# An antibody Fv against a bacterial DUF3630 family protein

A histidine on a helix of the target, a bacterial DUF3630 family protein, meets two loops of this antibody Fv through both side-chain packing and backbone hydrogen bonds.

Target sequence: MKPSNRLEIDTLDNEWRDKDSVMLHACFQILKDCVNKERLLDGYTDWESDEKHRNAKAEIEFLYHWWISYSKPAEADFDNYELENEMLVRLINVRWALWT

Starting design: VH: EVQLVQSGAEVKKPGASVKVSCKASGYTFTLYFIHWVRQAPGQGLEWIGGILPDPVYTVYRRKFQGRVTMTADTSTSTVYMELSSLRSEDTAVYYCARLRIYGLFDVWGQGTLVTVSS VL: DVQVTQSPSSLSASVGDRVTITCRSSQSVLDSTGVNFVSWYLHKPGKAPQLLIYEASTRASGVPDRFSGSGSGTDFTLTISSLQPEDFATYYCMQLVDGVYTFGQGTKVEIK

The predicted pose of the binder on its target:
């Protein structure tokens, strides 16, 4: 599938939000769309080709599941800004692999 | 080979606590959630919660919130689930399982029987 | 919380029979990006559960092709095309909705 470059953030409503929050949700929505809509992990990339790719696949799975758990209204800790920043940095470090 | 190996069976009295361990091997421990699922006698499977080992992040089913605590020790690749204020209905086999993409549990521990009786 | 109902609760069958198990959710498991977060597990007494199907219809590695899954949204089906002796077990569907993992009550498949 070749999705449009228009981002729809499904974890925020249409109300105004501070941009640090919008940035977090936007970045992880890109990851979610890449995995779910573009099938990143089941696509063209040979994730077993070397250690770098094996580690990137695992990192992408980890970040994806963290976001799925963290972004929903559950009994999880939503107010951990330091954790959010750490996950954003990890996403940046694996962004080289986000292509299909 | 990916494996999850759990601690042995426990017998506890009502009001006590139990701590069950789950030691992981064969994969990068810190990159995957480990979840806990139980089965009481004659009942189906019931999800309890999960833990990301490092950085530590936990999620608990509302029913267990306040009674369950999950921790991880990255030096031993082991997660722990502690359930407090035990009641007879907490008698069950407790399983740990590794979460994978698309919300599936691909590898399970062998199970730990916890018996709560007076 | 999401309610997940399996049907039937139990059945008796012979080796070679076709077996169909359904799983119905009280709300859609189809997420906004088009993924059905539904998996199926086989569970035998004294053993750990074993993953069979994920994403509603994808067989896990090493699972025989006699197992298949189908469905979308709220209604899902596991089919065993030709029951084998090792297939007598209890089967569970599981769903992930809003960060919560919910199992159906199980379907026990017994030898006739």
């Amino acid at each position: 599938m070749k999705p449009s470059n228009r981002l729809e953030i499904d974890t925020l409503d249409n109300e105004w939000r501070d941009k640090d929050s919008v940035m977090l949700h936007a970045c992880f929505q890109i990851l979610k769309d890449c995995v779910n809509k573009e099938r990143l992990l089941d696509g063209y990339t040979d994730w077993e080709s070397d250690e770098k790719h094996r580690n990137a696949k695992a990192e992408i799975e980890f970040l994806y599941h963290w976001w799925i758990s963290y972004s929903k209204p559950a009994e999880a800790d939503f107010d951990n800004y330091e954790l959010e920043n750490e996950m954003l940095v990890r996403l940046i470090n694996v962004r080289w692999a986000l292509w299909t | 080979e990916v494996q999850l190996v759990q601690s042995g069976a426990e017998v506890k009295k009502p009001g006590a606590s139990v701590k069950v361990s789950c030691k992981a091997s064969g994969y990068t421990f810190t990159l995957y959630f480990i979840h806990w699922v139980r089965q009481a006698p004659g009942q189906g499977l019931e999800w309890i919660g999960g833990i990301l080992p490092d950085p530590v992040y936990t999620v608990y089913r509302r029913k267990f919130q306040g009674r369950v605590t999950m921790t991880a020790d990255t030096s031993t690749s082991t997660v722990y689930m502690e359930l407090s204020s035990l009641r007879s209905e907490d008698t069950a086999v407790y399983y740990c399982a590794r979460l994978r993409i698309y919300g599936l549990f691909d590898v399970w521990g062998q199970g730990t029987l916890v018996t709560v009786s007076s | 919380d999401v309610q997940v109902t399996q049907s039937p609760s139990s059945l008796s069958a012979s080796v070679g029979d076709r077996v169909t198990i359904t799983c119905r959710s009280s709300q859609s498991v189809l997420d906004s990006t088009g993924v059905n977060f539904v998996s199926w597990y086989l569970h035998k007494p004294g053993k750990a559960p074993q993953l069979l199907i994920y994403e509603a219809s994808t067989r896990a590695s090493g699972v025989p092709d006699r197992f298949s899954g189908s469905g979308s949204g709220t209604d899902f089906t596991l089919t065993i095309s030709s029951l084998q002796p090792e297939d007598f077990a209890t089967y569970y569907c599981m769903q992930l909705v809003d960060g919560v993992y919910t199992f159906g009550q199980g379907t026990k498949v017994e030898i006739k």

Numbering is sequential along each chain. Binder residues carry VH or VL, and all others belong to the target. The histidine is H65, and the site around it includes the aromatic F62, Y64, W66 and Y70 and the polar K32, N36, R39 and D42. Every structure and outcome here is computed, with nothing measured.

## VH Y102Q

The VH Y102Q form of the binder is predicted to grip the target less tightly. The tyrosine rests against R39 and hydrogen-bonds to D42, while the mutant has no reliable pose. Glutamine can also form hydrogen bonds, but probably lacks the ring's reach and packing surface. The start remains the working design.

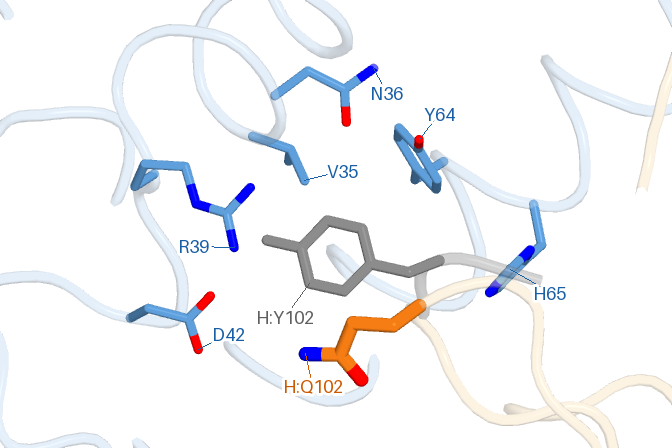
VH Y102Q laid onto the earlier pose near R39 and D42, with the old side chain gray, the new one orange and target residues blue. Each close-up shows one of several predicted models, with close polar atoms joined by dashes; the text follows the consensus of the predictions, so the two can differ.

## VH Y102H and VL S32Y

Once VH Y102H and VL S32Y are made, the modelled interaction is undermined. VH Y102 normally hydrogen-bonds to D42 and VL S32 to D10, but this mutant cannot be placed with confidence. Histidine may be too short, or the new tyrosine too bulky. Neither is kept.

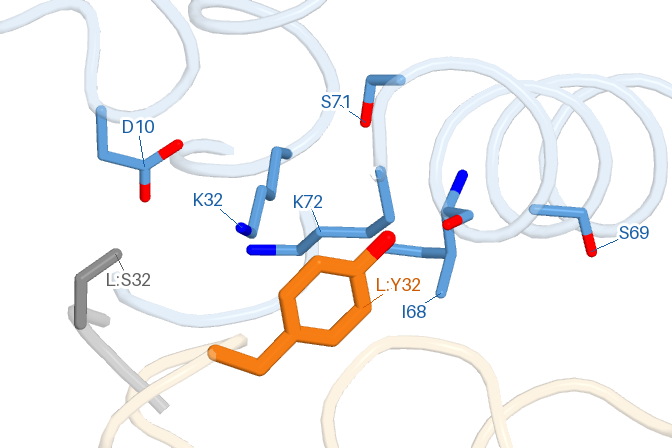
VL S32Y laid onto the earlier pose, with D10 and K32.

## VL L96Y

The VL L96Y mutant is a keeper, predicted to bind better. Leucine only grazes I68, whereas tyrosine packs against it and hydrogen-bonds to its backbone. The longer side chain appears to close a gap between CDR-L3 and the helix.

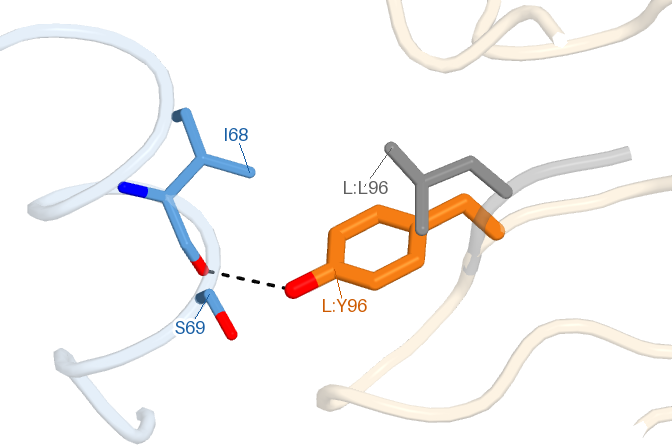
VL L96Y with I68 and S69.

## VH Y57F

The VH Y57F mutant is expected to bind more avidly than the working design, and replaces it. Both rings lie against W66, S69 and Y70, and a salt bridge appears elsewhere between VH R62 and E75. Removing the hydroxyl may make the ring easier to bury in this largely aromatic patch.

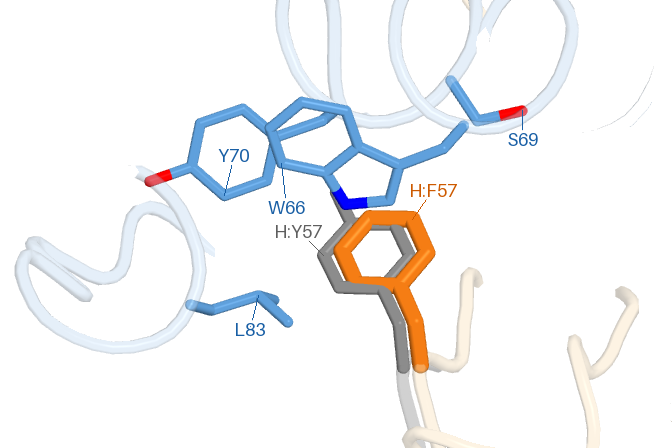
VH Y57F with W66, S69, Y70 and L83.

## VH L52V and VH Y102E

The form with VH L52V and VH Y102E is predicted to grip far less tightly and is set aside. No dependable pose emerges. Valine may fall short of F62 and W66, which the leucine covers, while glutamate would bring a negative charge toward D42. Either could be responsible.

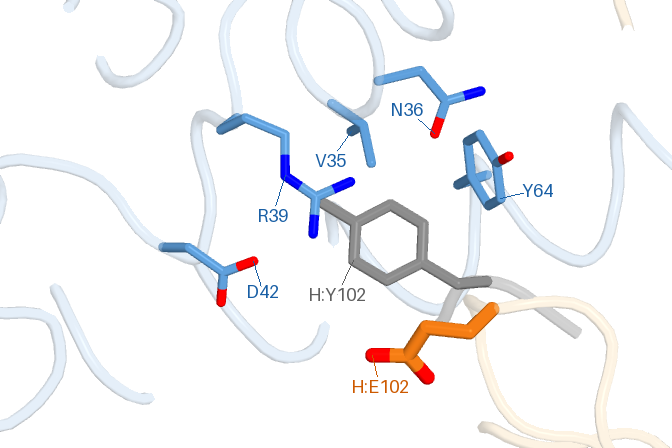
VH Y102E with V35, R39 and D42.

## VH L99I and VL V35M

With VH L99I and VL V35M in place, the computed interaction weakens, so both are discarded. Methionine keeps the valine's contact with N36, but isoleucine only brushes H65, where leucine packs. Elsewhere, E61 loses its packing with VH Y32 and its backbone hydrogen bond with VH I101, and the E75 salt bridge disappears.

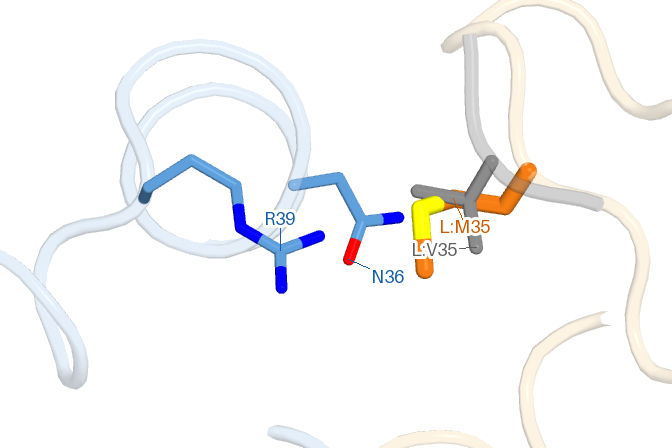
VL V35M with N36 and R39.

## VH P55I and VH L99Q

The mutant with VH P55I and VH L99Q is one to drop, with far worse predicted binding. In the working design, the proline sits against L83 and M87 and the leucine against H65. The mutant's placement is uncertain. Losing proline may loosen CDR-H2, and glutamine may be a poor substitute for leucine's nonpolar surface.

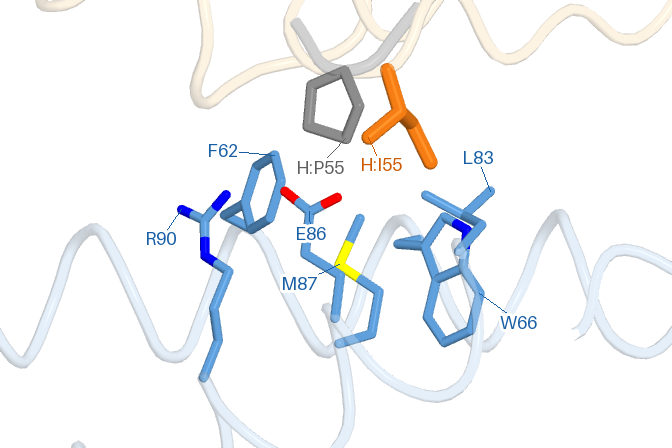
VH P55I laid onto the earlier pose, with L83, E86 and M87.

## VH L99I

VH L99I alone is expected to bind less avidly than the working design, so leucine stays. Isoleucine still packs against H65, but VH Y32 loses its packing with E61 and VH Y102 its hydrogen bond to D42. Branching nearer the backbone may shift neighbouring residues, which would also fit the earlier double mutant containing this change.

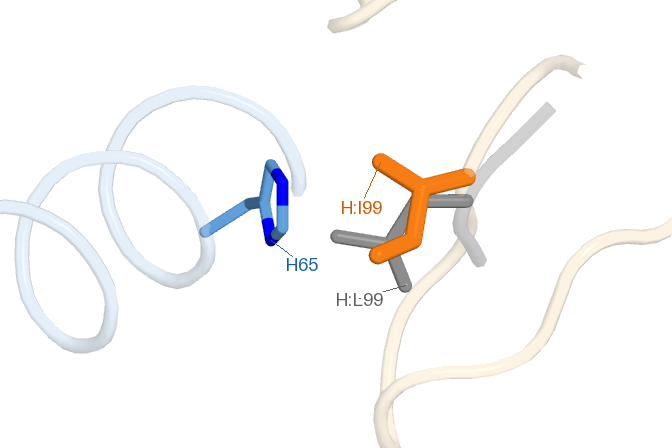
VH L99I with H65.

## VH I101L and VL F37Y

The form with VH I101L and VL F37Y is predicted to grip more tightly, and both changes carry forward. Leucine preserves the packing against V35, L41, E61 and Y64 and the backbone hydrogen bonds to E61 and H65. Where phenylalanine scarcely reaches Y64, tyrosine hydrogen-bonds to both Y64 and N36. The E75 salt bridge and the packing of VL S32 against D10 are lost. The new bonds plausibly help, but neither change is isolated.

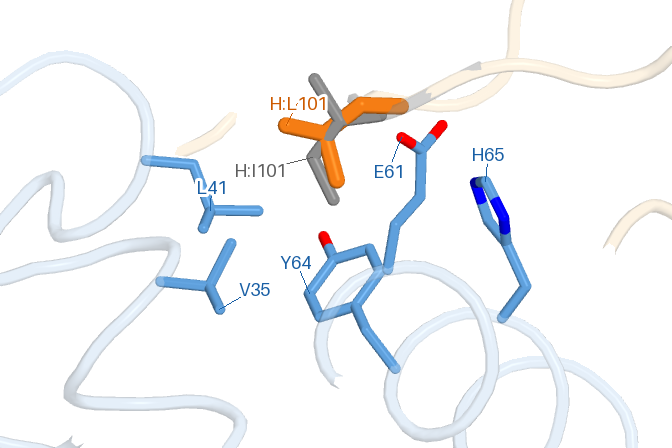
VH I101L with V35, L41, E61, Y64 and H65.

## VH Y32H and VL D98G

Once VH Y32H and VL D98G are made, the predicted interaction is about as strong as before. Histidine touches E61 more lightly than tyrosine does, and VL position 98 only skims the loop around K72 with either residue. These contacts look peripheral. The working design is unchanged.

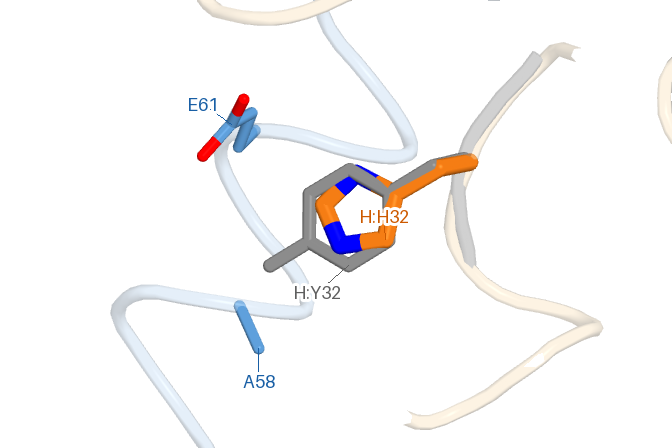
VH Y32H with A58 and E61.

## VL D31Y and VL V100S

The mutant with VL D31Y and VL V100S is dropped, as it is computed to bind far worse. It has no convincing pose. Tyrosine cannot replace the aspartate's salt bridge to K32. VL V100 makes no lasting target contact but might support its own loop, so the cause is unresolved.

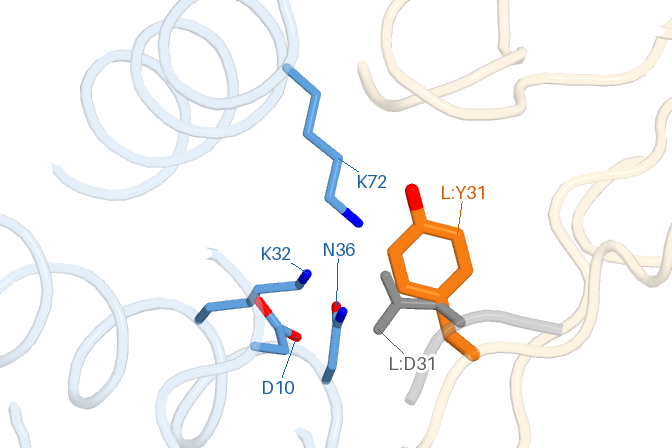
VL D31Y laid onto the earlier pose, with D10 and K32.

## VL T33W

The VL T33W mutant is expected to bind far less avidly and is not kept. Threonine nestles among K32, N36 and K37 and hydrogen-bonds to N36, while tryptophan retains only K37. VH Y102 also loses its contacts with V35, suggesting that the large ring disturbs the fit beyond its own position.

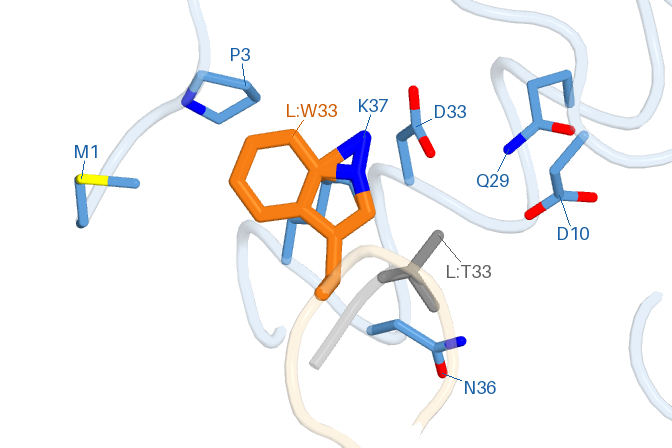
VL T33W with D33, N36 and K37.

## VL S32V

The VL S32V form is predicted to hold the target far less tightly, so serine stays. A hydrogen bond to D10 gives way to simple packing. A branched, nonpolar group may sit poorly beside that carboxylate, though this one contact hardly explains so large a loss.

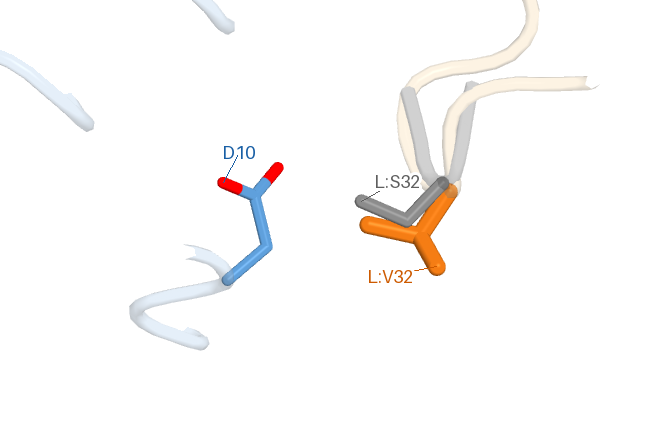
VL S32V with D10.

## VL G99A

Once VL G99A is made, the modelled interaction is severely undermined, and glycine is retained. It makes only a glancing contact with K72, yet the alanine mutant cannot be placed reliably. Contacts do not explain this. CDR-L3 may need a backbone shape or tight clearance that glycine allows.

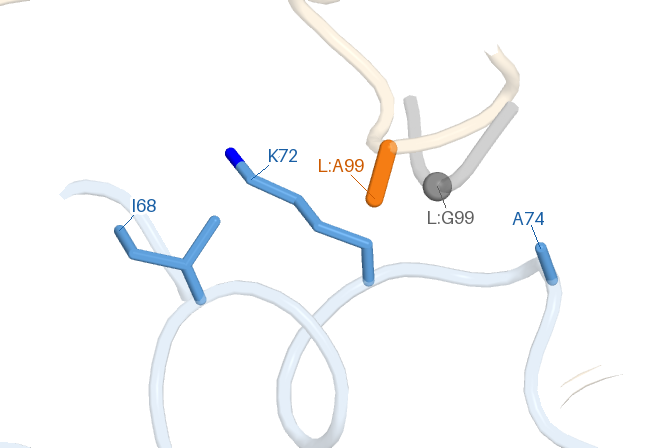
VL G99A with I68, K72 and A74.

## VL S32E

The VL S32E mutant brings no clear gain or loss in predicted binding and is not adopted. Glutamate trades the hydrogen bond for packing against D10, despite their like charges, and the salt bridge from VH R62 to E75 returns, perhaps compensating. Set beside valine, this suggests that polarity matters more here than the particular bond.

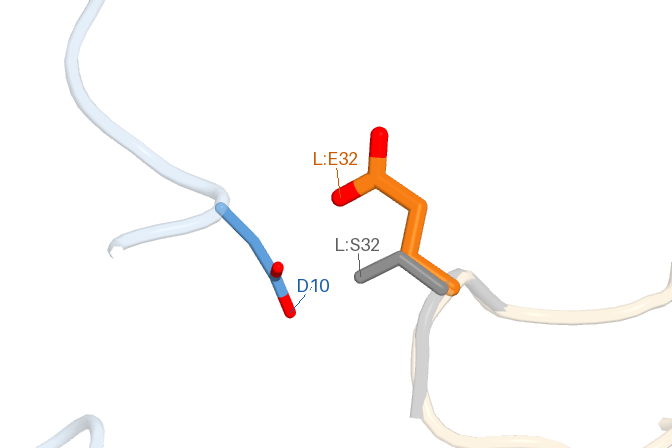
VL S32E with D10.

## VL Y37N

The VL Y37N mutant is expected to bind much less avidly, so tyrosine stays. Its hydroxyl links N36 and Y64, whereas the mutant yields no trustworthy pose. Asparagine is polar too, but is probably too short to span that distance or fill the ring's space.

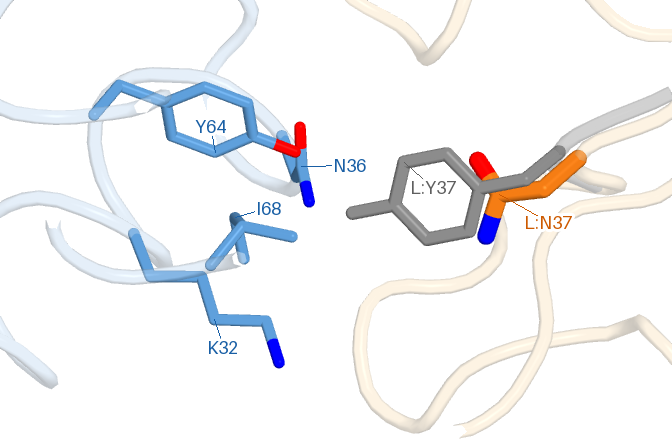
VL Y37N with N36 and Y64.

## VH G103M

The VH G103M form is predicted to grip far more tightly and becomes the working design. Glycine has no consistent target contact, while methionine lies against I68, probably filling an empty space with nonpolar surface. VH F33 also gains packing against W66, although VL E55 now sits near the like-charged D42.

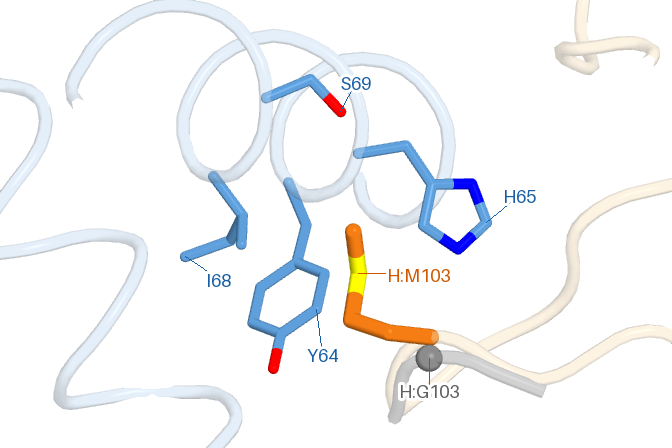
VH G103M with Y64, H65, I68 and S69.

## The resulting design

The best design combines VH Y57F, VH I101L, VH G103M, VL F37Y and VL L96Y. Its interface is confidently modelled, and it is predicted to bind far better than the start.

Final design: VH: EVQLVQSGAEVKKPGASVKVSCKASGYTFTLYFIHWVRQAPGQGLEWIGGILPDPVFTVYRRKFQGRVTMTADTSTSTVYMELSSLRSEDTAVYYCARLRLYMLFDVWGQGTLVTVSS VL: DVQVTQSPSSLSASVGDRVTITCRSSQSVLDSTGVNYVSWYLHKPGKAPQLLIYEASTRASGVPDRFSGSGSGTDFTLTISSLQPEDFATYYCMQYVDGVYTFGQGTKVEIK

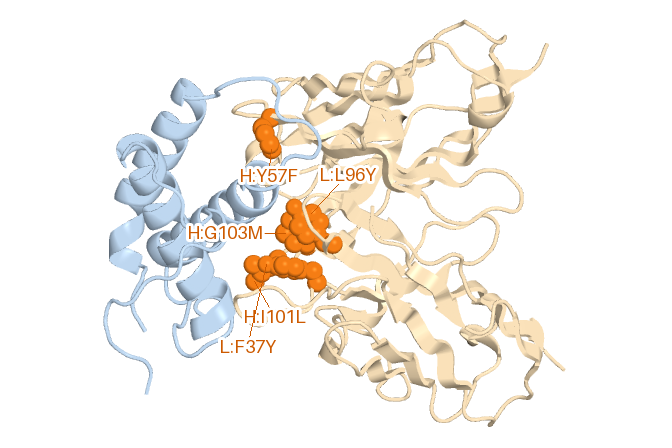
The whole complex, with the target pale blue, the binder pale orange and side chains that differ from the start as orange spheres.

## What this target wants

The predictions favor nonpolar packing along the H65 helix: leucine at VH 99 against H65, phenylalanine at VH 57 against W66 and Y70, and methionine at VH 103 against I68. VH L52, VH P55 and VH L101 extend that surface, though their separate contributions are untested.

Where a hydrogen bond needs reach, they favor tyrosine: VH 102 for D42, VL 37 for N36 and Y64, and VL 96 for the I68 backbone. CDR-L1 fares best with a polar tip, with VL D31 paired to K32, serine or glutamate at VL 32, and a compact threonine at VL 33.

They disfavor shorter replacements for VH Y102 and VL Y37, isoleucine at VH 99, valine at VL 32 and tryptophan at VL 33. Each glycine needs its own test: in these models VH 103 gains greatly from a long side chain, while VL 99 suffers from a single added methyl.